# Refining a minibinder against a polymorphic toxin domain

The target was a polymorphic toxin type 50 domain-containing protein from Pseudomonadota, possibly just one domain of it. Its site consisted mostly of loops and strands, mixing hydrophobic side chains with lysines and exposed backbone.

Target sequence: MPSENAENGLGDKNSSVIKINKGQQNKHIEGTNEFKTAGSSGDIRSIINVSPDSLLPKVGTGEQVGNIKVGLPGSKERVDFGKVIGNFVDKDTGQAIPTTRGIVHYGKNGVHIVPSRPK

Starting 75-residue minibinder: VSFMSEEEWEAAMREYEAPFEELVRELRARGASKEEIKAAVAAAVQKDMEKGSDGEPLDPDEIEIYSAVLRRILR

Here is the predicted structure of the unmutated complex.
């Protein structure tokens, strides 16, 4: 058996794994280097207060935002997670508003979840 | 980790680009210049990307799509 390509041609569910893109997600977690770097550049960011991995079961259940089909890199969906996940931070006022809603950003290296304006 | 195949990505990009290609055709029919078409397409793509952003910068995957659309439609 010189070839190690034993499972070719089978599309199944276990070949599709949604995971958190830590580098992008960390921009929304207080205390991370990525968050500090964004703050040093003057970017005001909404802040997630729960484990991002805990939100993965609801990824894919929201409503598409924008015109890119949900699930594809660059696509977005708004999900109501049913519990407060963090603060939406208004860029004009700096006001932090607790929210149950987030925008799931899909990318080549995973998803990241940004708290979204409540309602 | 396995994600979207190159073929699936290309098909998704063609679907995404279709309304912008239609915009280009309409503007050409009206006699718009190359520069006017470029500006209109860039504005339309950015408007779509800003949906749901709440004023946050585009992430790298969004920037890649923005750049790819402009290159493909405008040459």
């Amino acid at each position: 058996m010189p070839s190690e390509n034993a499972e070719n041609g089978l599309g199944d569910k276990n070949s599709s794994v949604i995971k958190i893109n830590k580098g992008q997600q960390n921009k929304h977690i207080e205390g991370t280097n990525e968050f500090k770097t964004a703050g040093s550049s003057g970017d005001i960011r909404s802040i997630i207060n729960v484990s991002p991995d805990s939100l993965l079961p609801k990824v894919g259940t929201g409503e598409q935002v924008g015109n890119i089909k949900v699930g594809l890199p660059g696509s977005k969906e708004r999900v109501d997670f049913g519990k407060v996940i963090g603060n939406f931070v208004d860029k004009d006022t700096g006001q932090a508003i607790p929210t149950t809603r987030g925008i799931v950003h899909y990318g080549k290296n995973g998803v990241h979840i940004v708290p979204s304006r409540p309602k | 980790v396995s994600f979207m195949s190159e073929e699936e990505w290309e098909a998704a990009m063609r679907e995404y680009e279709a309304p912008f290609e239609e915009l280009v055709r309409e503007l050409r029919a009206r006699g718009a210049s190359k520069e006017e078409i470029k500006a209109a397409v860039a504005a339309a793509v950015q408007k779509d990307m800003e949906k749901g952003s709440d004023g946050e910068p585009l992430d790298p995957d969004e920037i890649e799509i923005y750049s790819a659309v402009l290159r493909r439609i405008l040459r």

All structures and binding outcomes were computed, not measured. Each round altered the baseline, the best design so far, and only improvements were carried forward. Residues belong to the binder unless marked as the target's.

## Round 1

The changes were D to S at position 48, K to A at 51 and P to Q at 57. D48 had hydrogen-bonded to target N67, K51 had touched target G66, and P57 had grazed target D43 and R45.

This variant was predicted to underperform the baseline. Q57 gained hydrogen bonds to both neighbours, but S48 lost target G66 and the bond to target N67's side chain, perhaps outweighing that gain.

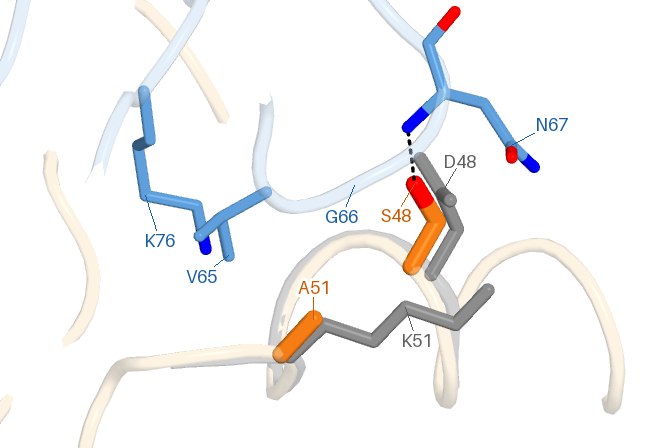
D to S at position 48 and K to A at 51 (old gray, new orange), with target V65, G66, N67 and K76 (blue). The close-ups each come from a single predicted structure, whose polar contacts are dashed; the discussion ignores those that don't recur across predictions.

## Round 2

Next came F to Y at position 3, Y to P at 16 and D to N at 61. F3 had grazed target K108, Y16 had contacted target N67 and I68, and D61 had hydrogen-bonded to target K108's backbone.

Introducing these gave looser predicted binding. The binder shifted, and none of the new residues made firm contact. Proline may also have disturbed helix 1.

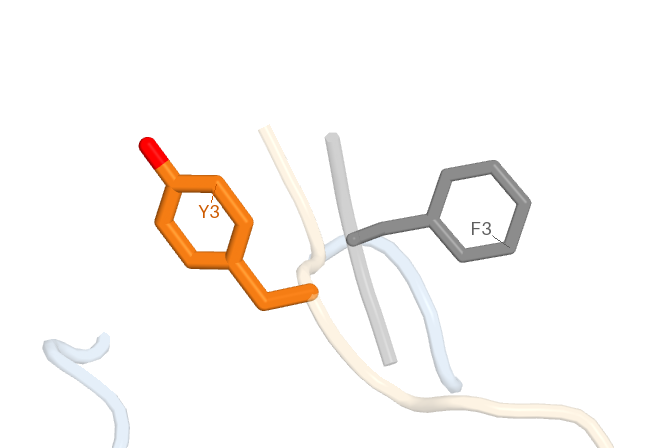
F to Y at position 3, with the old binder superimposed on the new pose.

## Round 3

M to F at position 4 accompanied W to E at 9. Both original residues had touched target P73, and M4 also target L72.

Modelling suggested far better binding, and both changes were kept. F4 lay against target K69, G71 and L72, E9 met target L72, and F3 gained target I18, G71 and Y106. Together, the changes probably seated the aromatic N-terminal loop better.

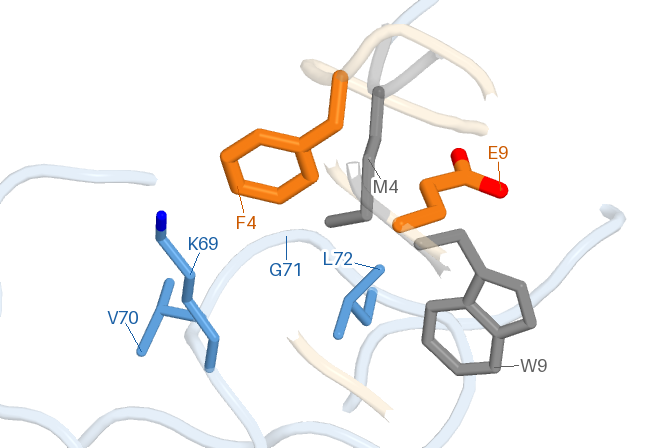
M to F at position 4 and W to E at 9, superimposed beside target K69 through L72.

## Round 4

This round combined E to L at position 9, D to Q at 48 and K to D at 51. The originals had contacted target L72, N67 and G66, respectively.

The combination was predicted to reduce affinity greatly. The binder moved, and hydrogen bonds from positions 48 and 51 to target N67 and K76 disappeared, plausibly releasing an anchor.

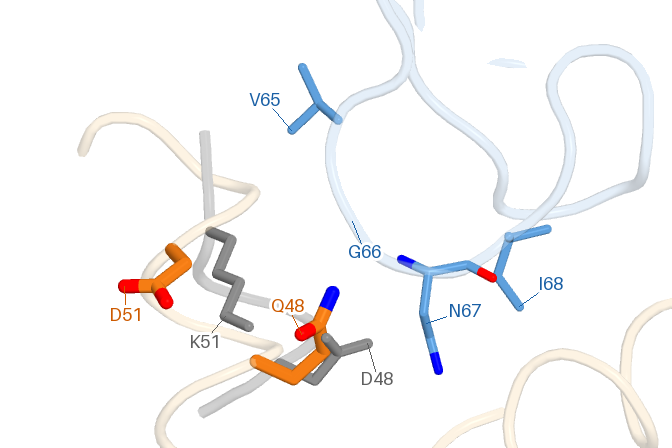
D to Q at position 48 and K to D at 51, beside target V65 through I68.

## Round 5

Y to T at position 16 replaced a helix 1 ring resting on target N67 and I68.

The change helped computed binding and was kept. T16 hydrogen-bonded to the backbone of target N67 and K69, A12 and M13 reached target L72, and E15 formed a salt bridge with target K69. The smaller side chain probably let the helix settle closer.

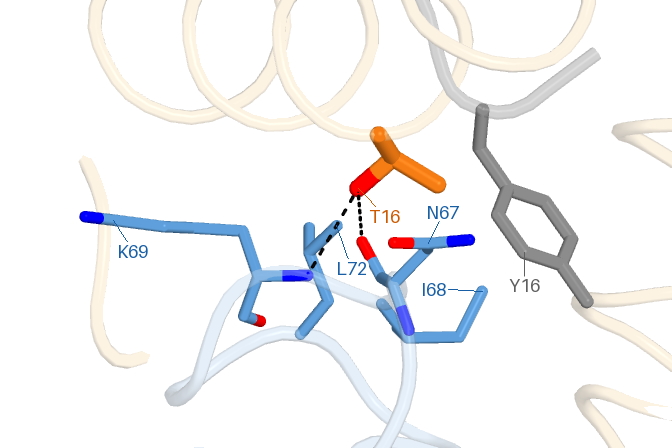
Y to T at position 16, beside target N67, I68, K69 and L72.

## Round 6

D to Y at position 61 replaced a helix 3 residue that touched target P73 and G107 and hydrogen-bonded to target K108's backbone.

The prediction flagged a possible large affinity loss. Y61 touched all three but lacked the bond, and F3 left target G71 and Y106. This spot apparently suited a short, acidic hydrogen-bond acceptor.

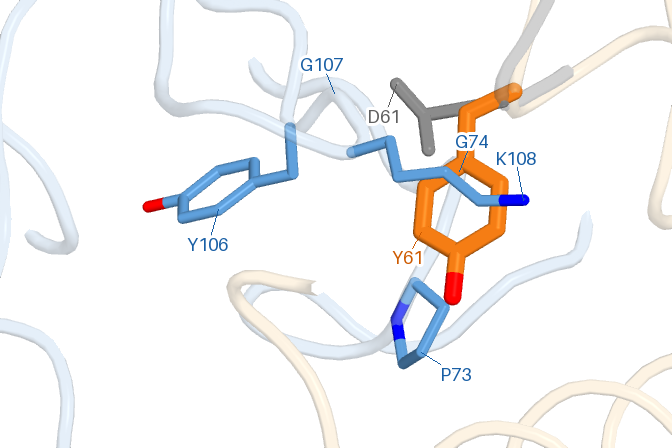
D to Y at position 61, beside target P73, G107 and K108.

## Round 7

The changes were V to Q at position 1, F to Y at 3 and D to T at 59. V1 had contacted target V17 and K108, and F3 target V17, I18, G71 and Y106. D59 had grazed target Q24, H105 and H112.

This variant was predicted to outperform the baseline and replaced it. Q1 made no lasting contact, Y3 retained most of the packing, and T59 remained peripheral. E62 traded its salt bridge with target K76 for a hydrogen bond to target H105. These contacts did not clearly explain the gain.

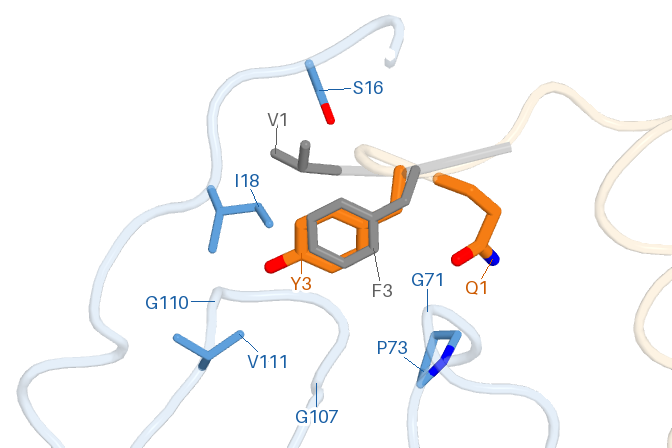
V to Q at position 1 and F to Y at 3, near target S16, I18 and G71.

## Round 8

T to S at position 16 removed a methyl group from a residue touching target I68 and hydrogen-bonding to target K69's backbone.

Predicted binding held steady. Serine kept both interactions, suggesting that the methyl was dispensable.

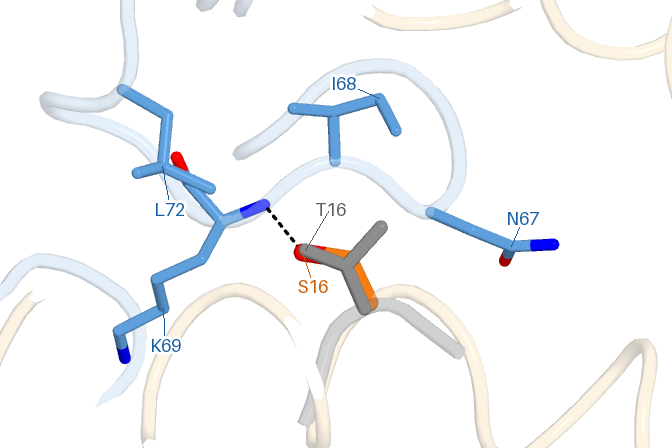
T to S at position 16, beside target I68 and K69.

## Round 9

E to L at position 50 altered a helix 2 residue that only brushed target K76.

Modelling suggested essentially unchanged binding. Leucine was equally peripheral, probably explaining why charge mattered little here.

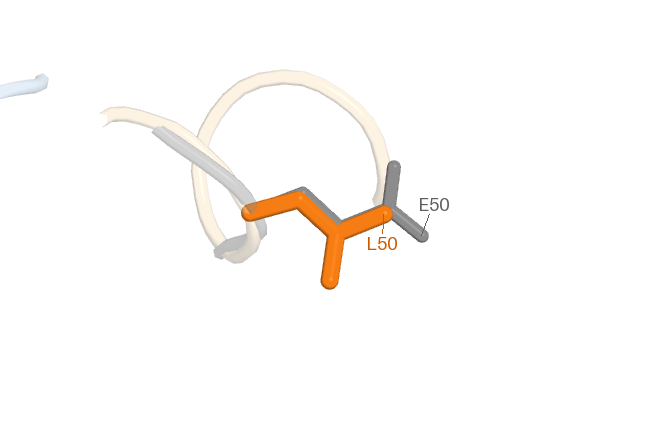
E to L at position 50, with no target residue close enough to draw.

## Round 10

I to A at position 65 shortened a helix 3 side chain lying against target I68 and G74.

The change was predicted to roughly preserve affinity. Alanine only skimmed that surface, so isoleucine's packing apparently contributed little.

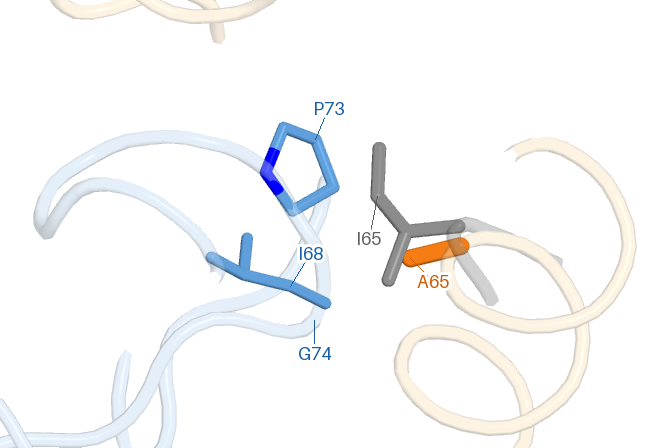
I to A at position 65, beside target I68, P73 and G74.

## Round 11

F to M at position 20 replaced a helix 1 ring touching target N67.

This hurt computed binding. M20 made no lasting contact, and M13 lost target L72. The rigid ring may have helped position the helix.

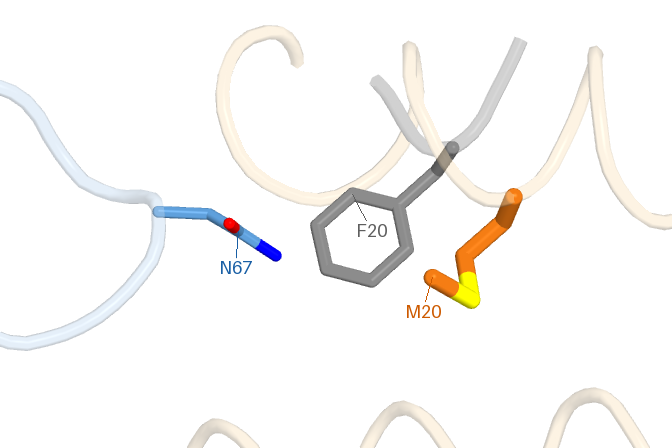
F to M at position 20, near target N67.

## Round 12

Y to G at position 66 removed a helix 3 side chain resting on target I68.

The prediction indicated little effect on affinity. That contact vanished, as did E64's salt bridge to target K108, but M49 reached target I68, perhaps compensating.

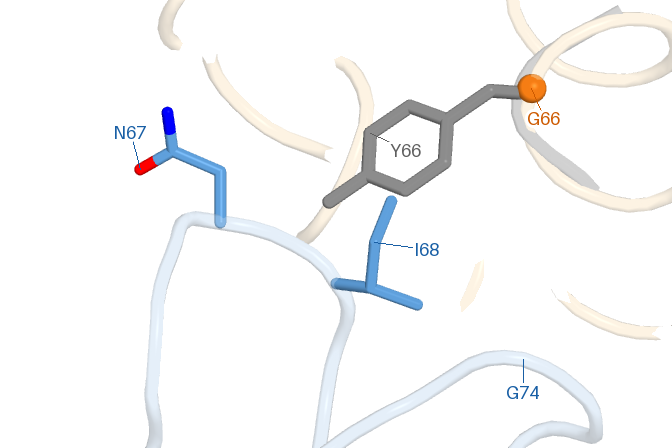
Y to G at position 66, near target N67, I68 and G74.

## Round 13

Y to R at position 3 accompanied E to S at 50 and E to Y at 56. Y3 had contacted target I18, G71 and Y106, E50 had brushed target K76, and E56 had paired with target R45.

This variant was predicted to roughly match the baseline. Y56 traded the salt bridge for packing against target H28, R45, K91 and V114 and hydrogen bonds to target S46. R3 bonded to target S16's backbone but lost target G71 and Y106. Gains and losses may have cancelled.

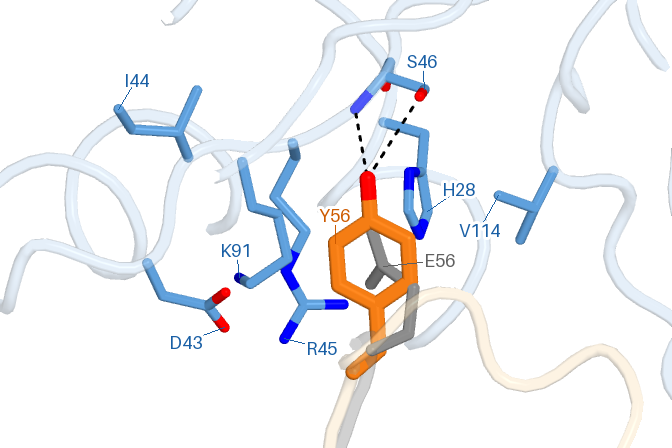
E to Y at position 56, among target H28, R45, S46, K91 and V114.

## Round 14

Next came F to D at position 4, F to L at 20 and E to M at 62. F4 had touched target G71 and L72, F20 target N67, and E62 target G74 and H105.

Introducing these loosened predicted binding. D4 sat near target D12, where like charges probably repelled. L20 lost contact and M62 lacked the hydrogen bond to target H105, so each change could have contributed.

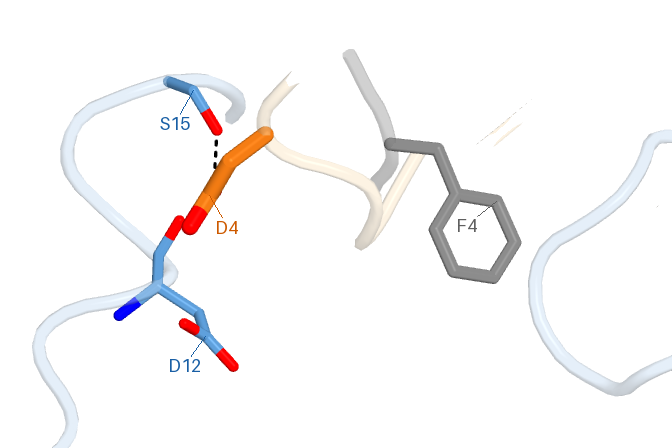
F to D at position 4, superimposed near target D12 and S15.

## Round 15

This round combined Q to M at position 1, G to W at 52 and Y to I at 66. Q1 had lacked a stable partner, G52 had grazed target V65 and I103, and Y66 had touched target I68.

Modelling suggested far poorer binding, although M1 reached target V17, K19 and K108, and W52 met target V65. I66 lost contact, and K51's backbone bond to target K76 broke. Replacing flexible glycine may have strained that binder loop.

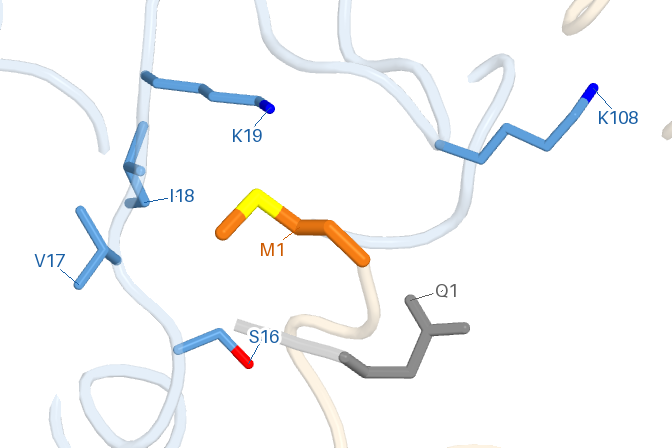
Q to M at position 1, superimposed near target V17, K19 and K108.

## Round 16

The changes were Y to K at position 3, D to S at 48 and Y to D at 66. Y3 had covered target I18, G71 and Y106, D48 had bonded to target N67, and Y66 had touched target I68.

The combination was predicted to reduce affinity sharply. The binder could not be placed reliably, so contacts offered no explanation.

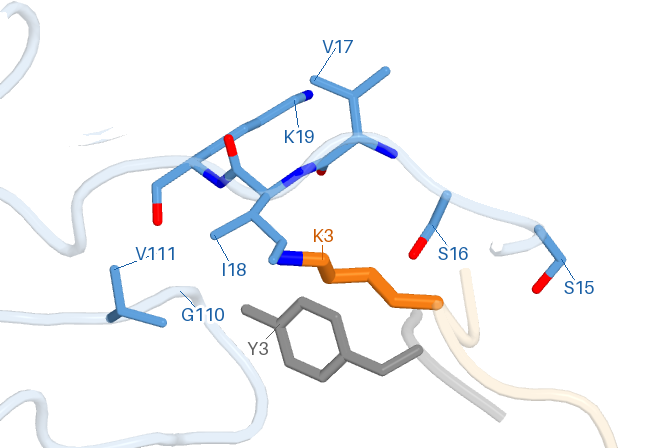
Y to K at position 3, laid onto the baseline pose near target V17, I18 and K19.

## Round 17

T to V at position 16 accompanied Y to H at 66. Both originals had touched target I68, and T16 had hydrogen-bonded to target K69's backbone.

The pair hurt computed binding. Both still touched target I68, but valine lacked the hydroxyl for that bond. Since serine at 16 and glycine at 66 had been tolerated, this was the likelier cause, though it was not isolated.

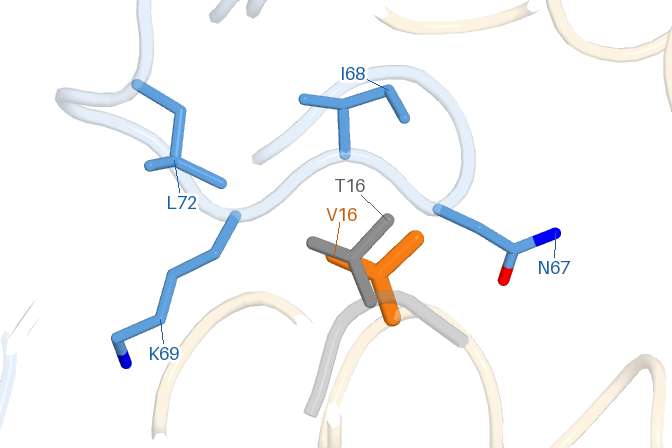
T to V at position 16, beside target N67, I68 and K69.

## What the predictions favored

The best design emerged in round 7 and was predicted to bind far better than the start. It carried Q1, Y3, F4, E9, T16 and T59, accumulated in rounds 3, 5 and 7.

Final sequence: QSYFSEEEEEAAMRETEAPFEELVRELRARGASKEEIKAAVAAAVQKDMEKGSDGEPLTPDEIEIYSAVLRRILR

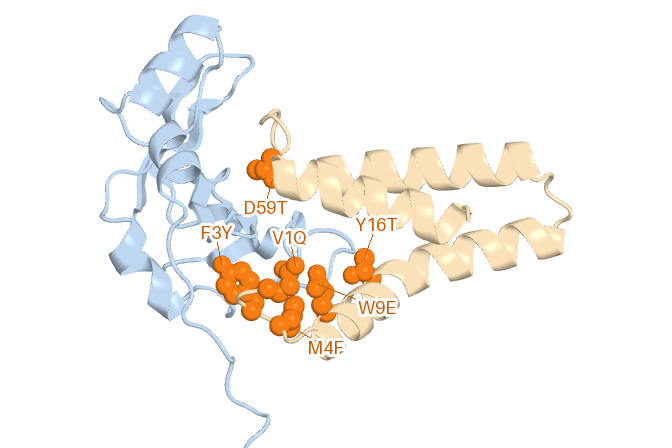
The final complex, with the target pale blue, the binder pale orange and changed side chains as orange spheres.

The modelled interface centred on the target loop from G66 to P73. Single changes favored a small hydroxyl-bearing residue at binder position 16, phenylalanine over methionine at 20, and aspartate over tyrosine at 61. Combined changes suggested, less certainly, aromatic rings at 3 and 4, aspartate at 48 to hold target N67, and glycine at 52. Positions 50, 65 and 66 each tolerated a substitution.

The predictions argued against proline or valine at 16, negative charge at 4, and added bulk that cost hydrogen bonds to target N67, K76 or K108.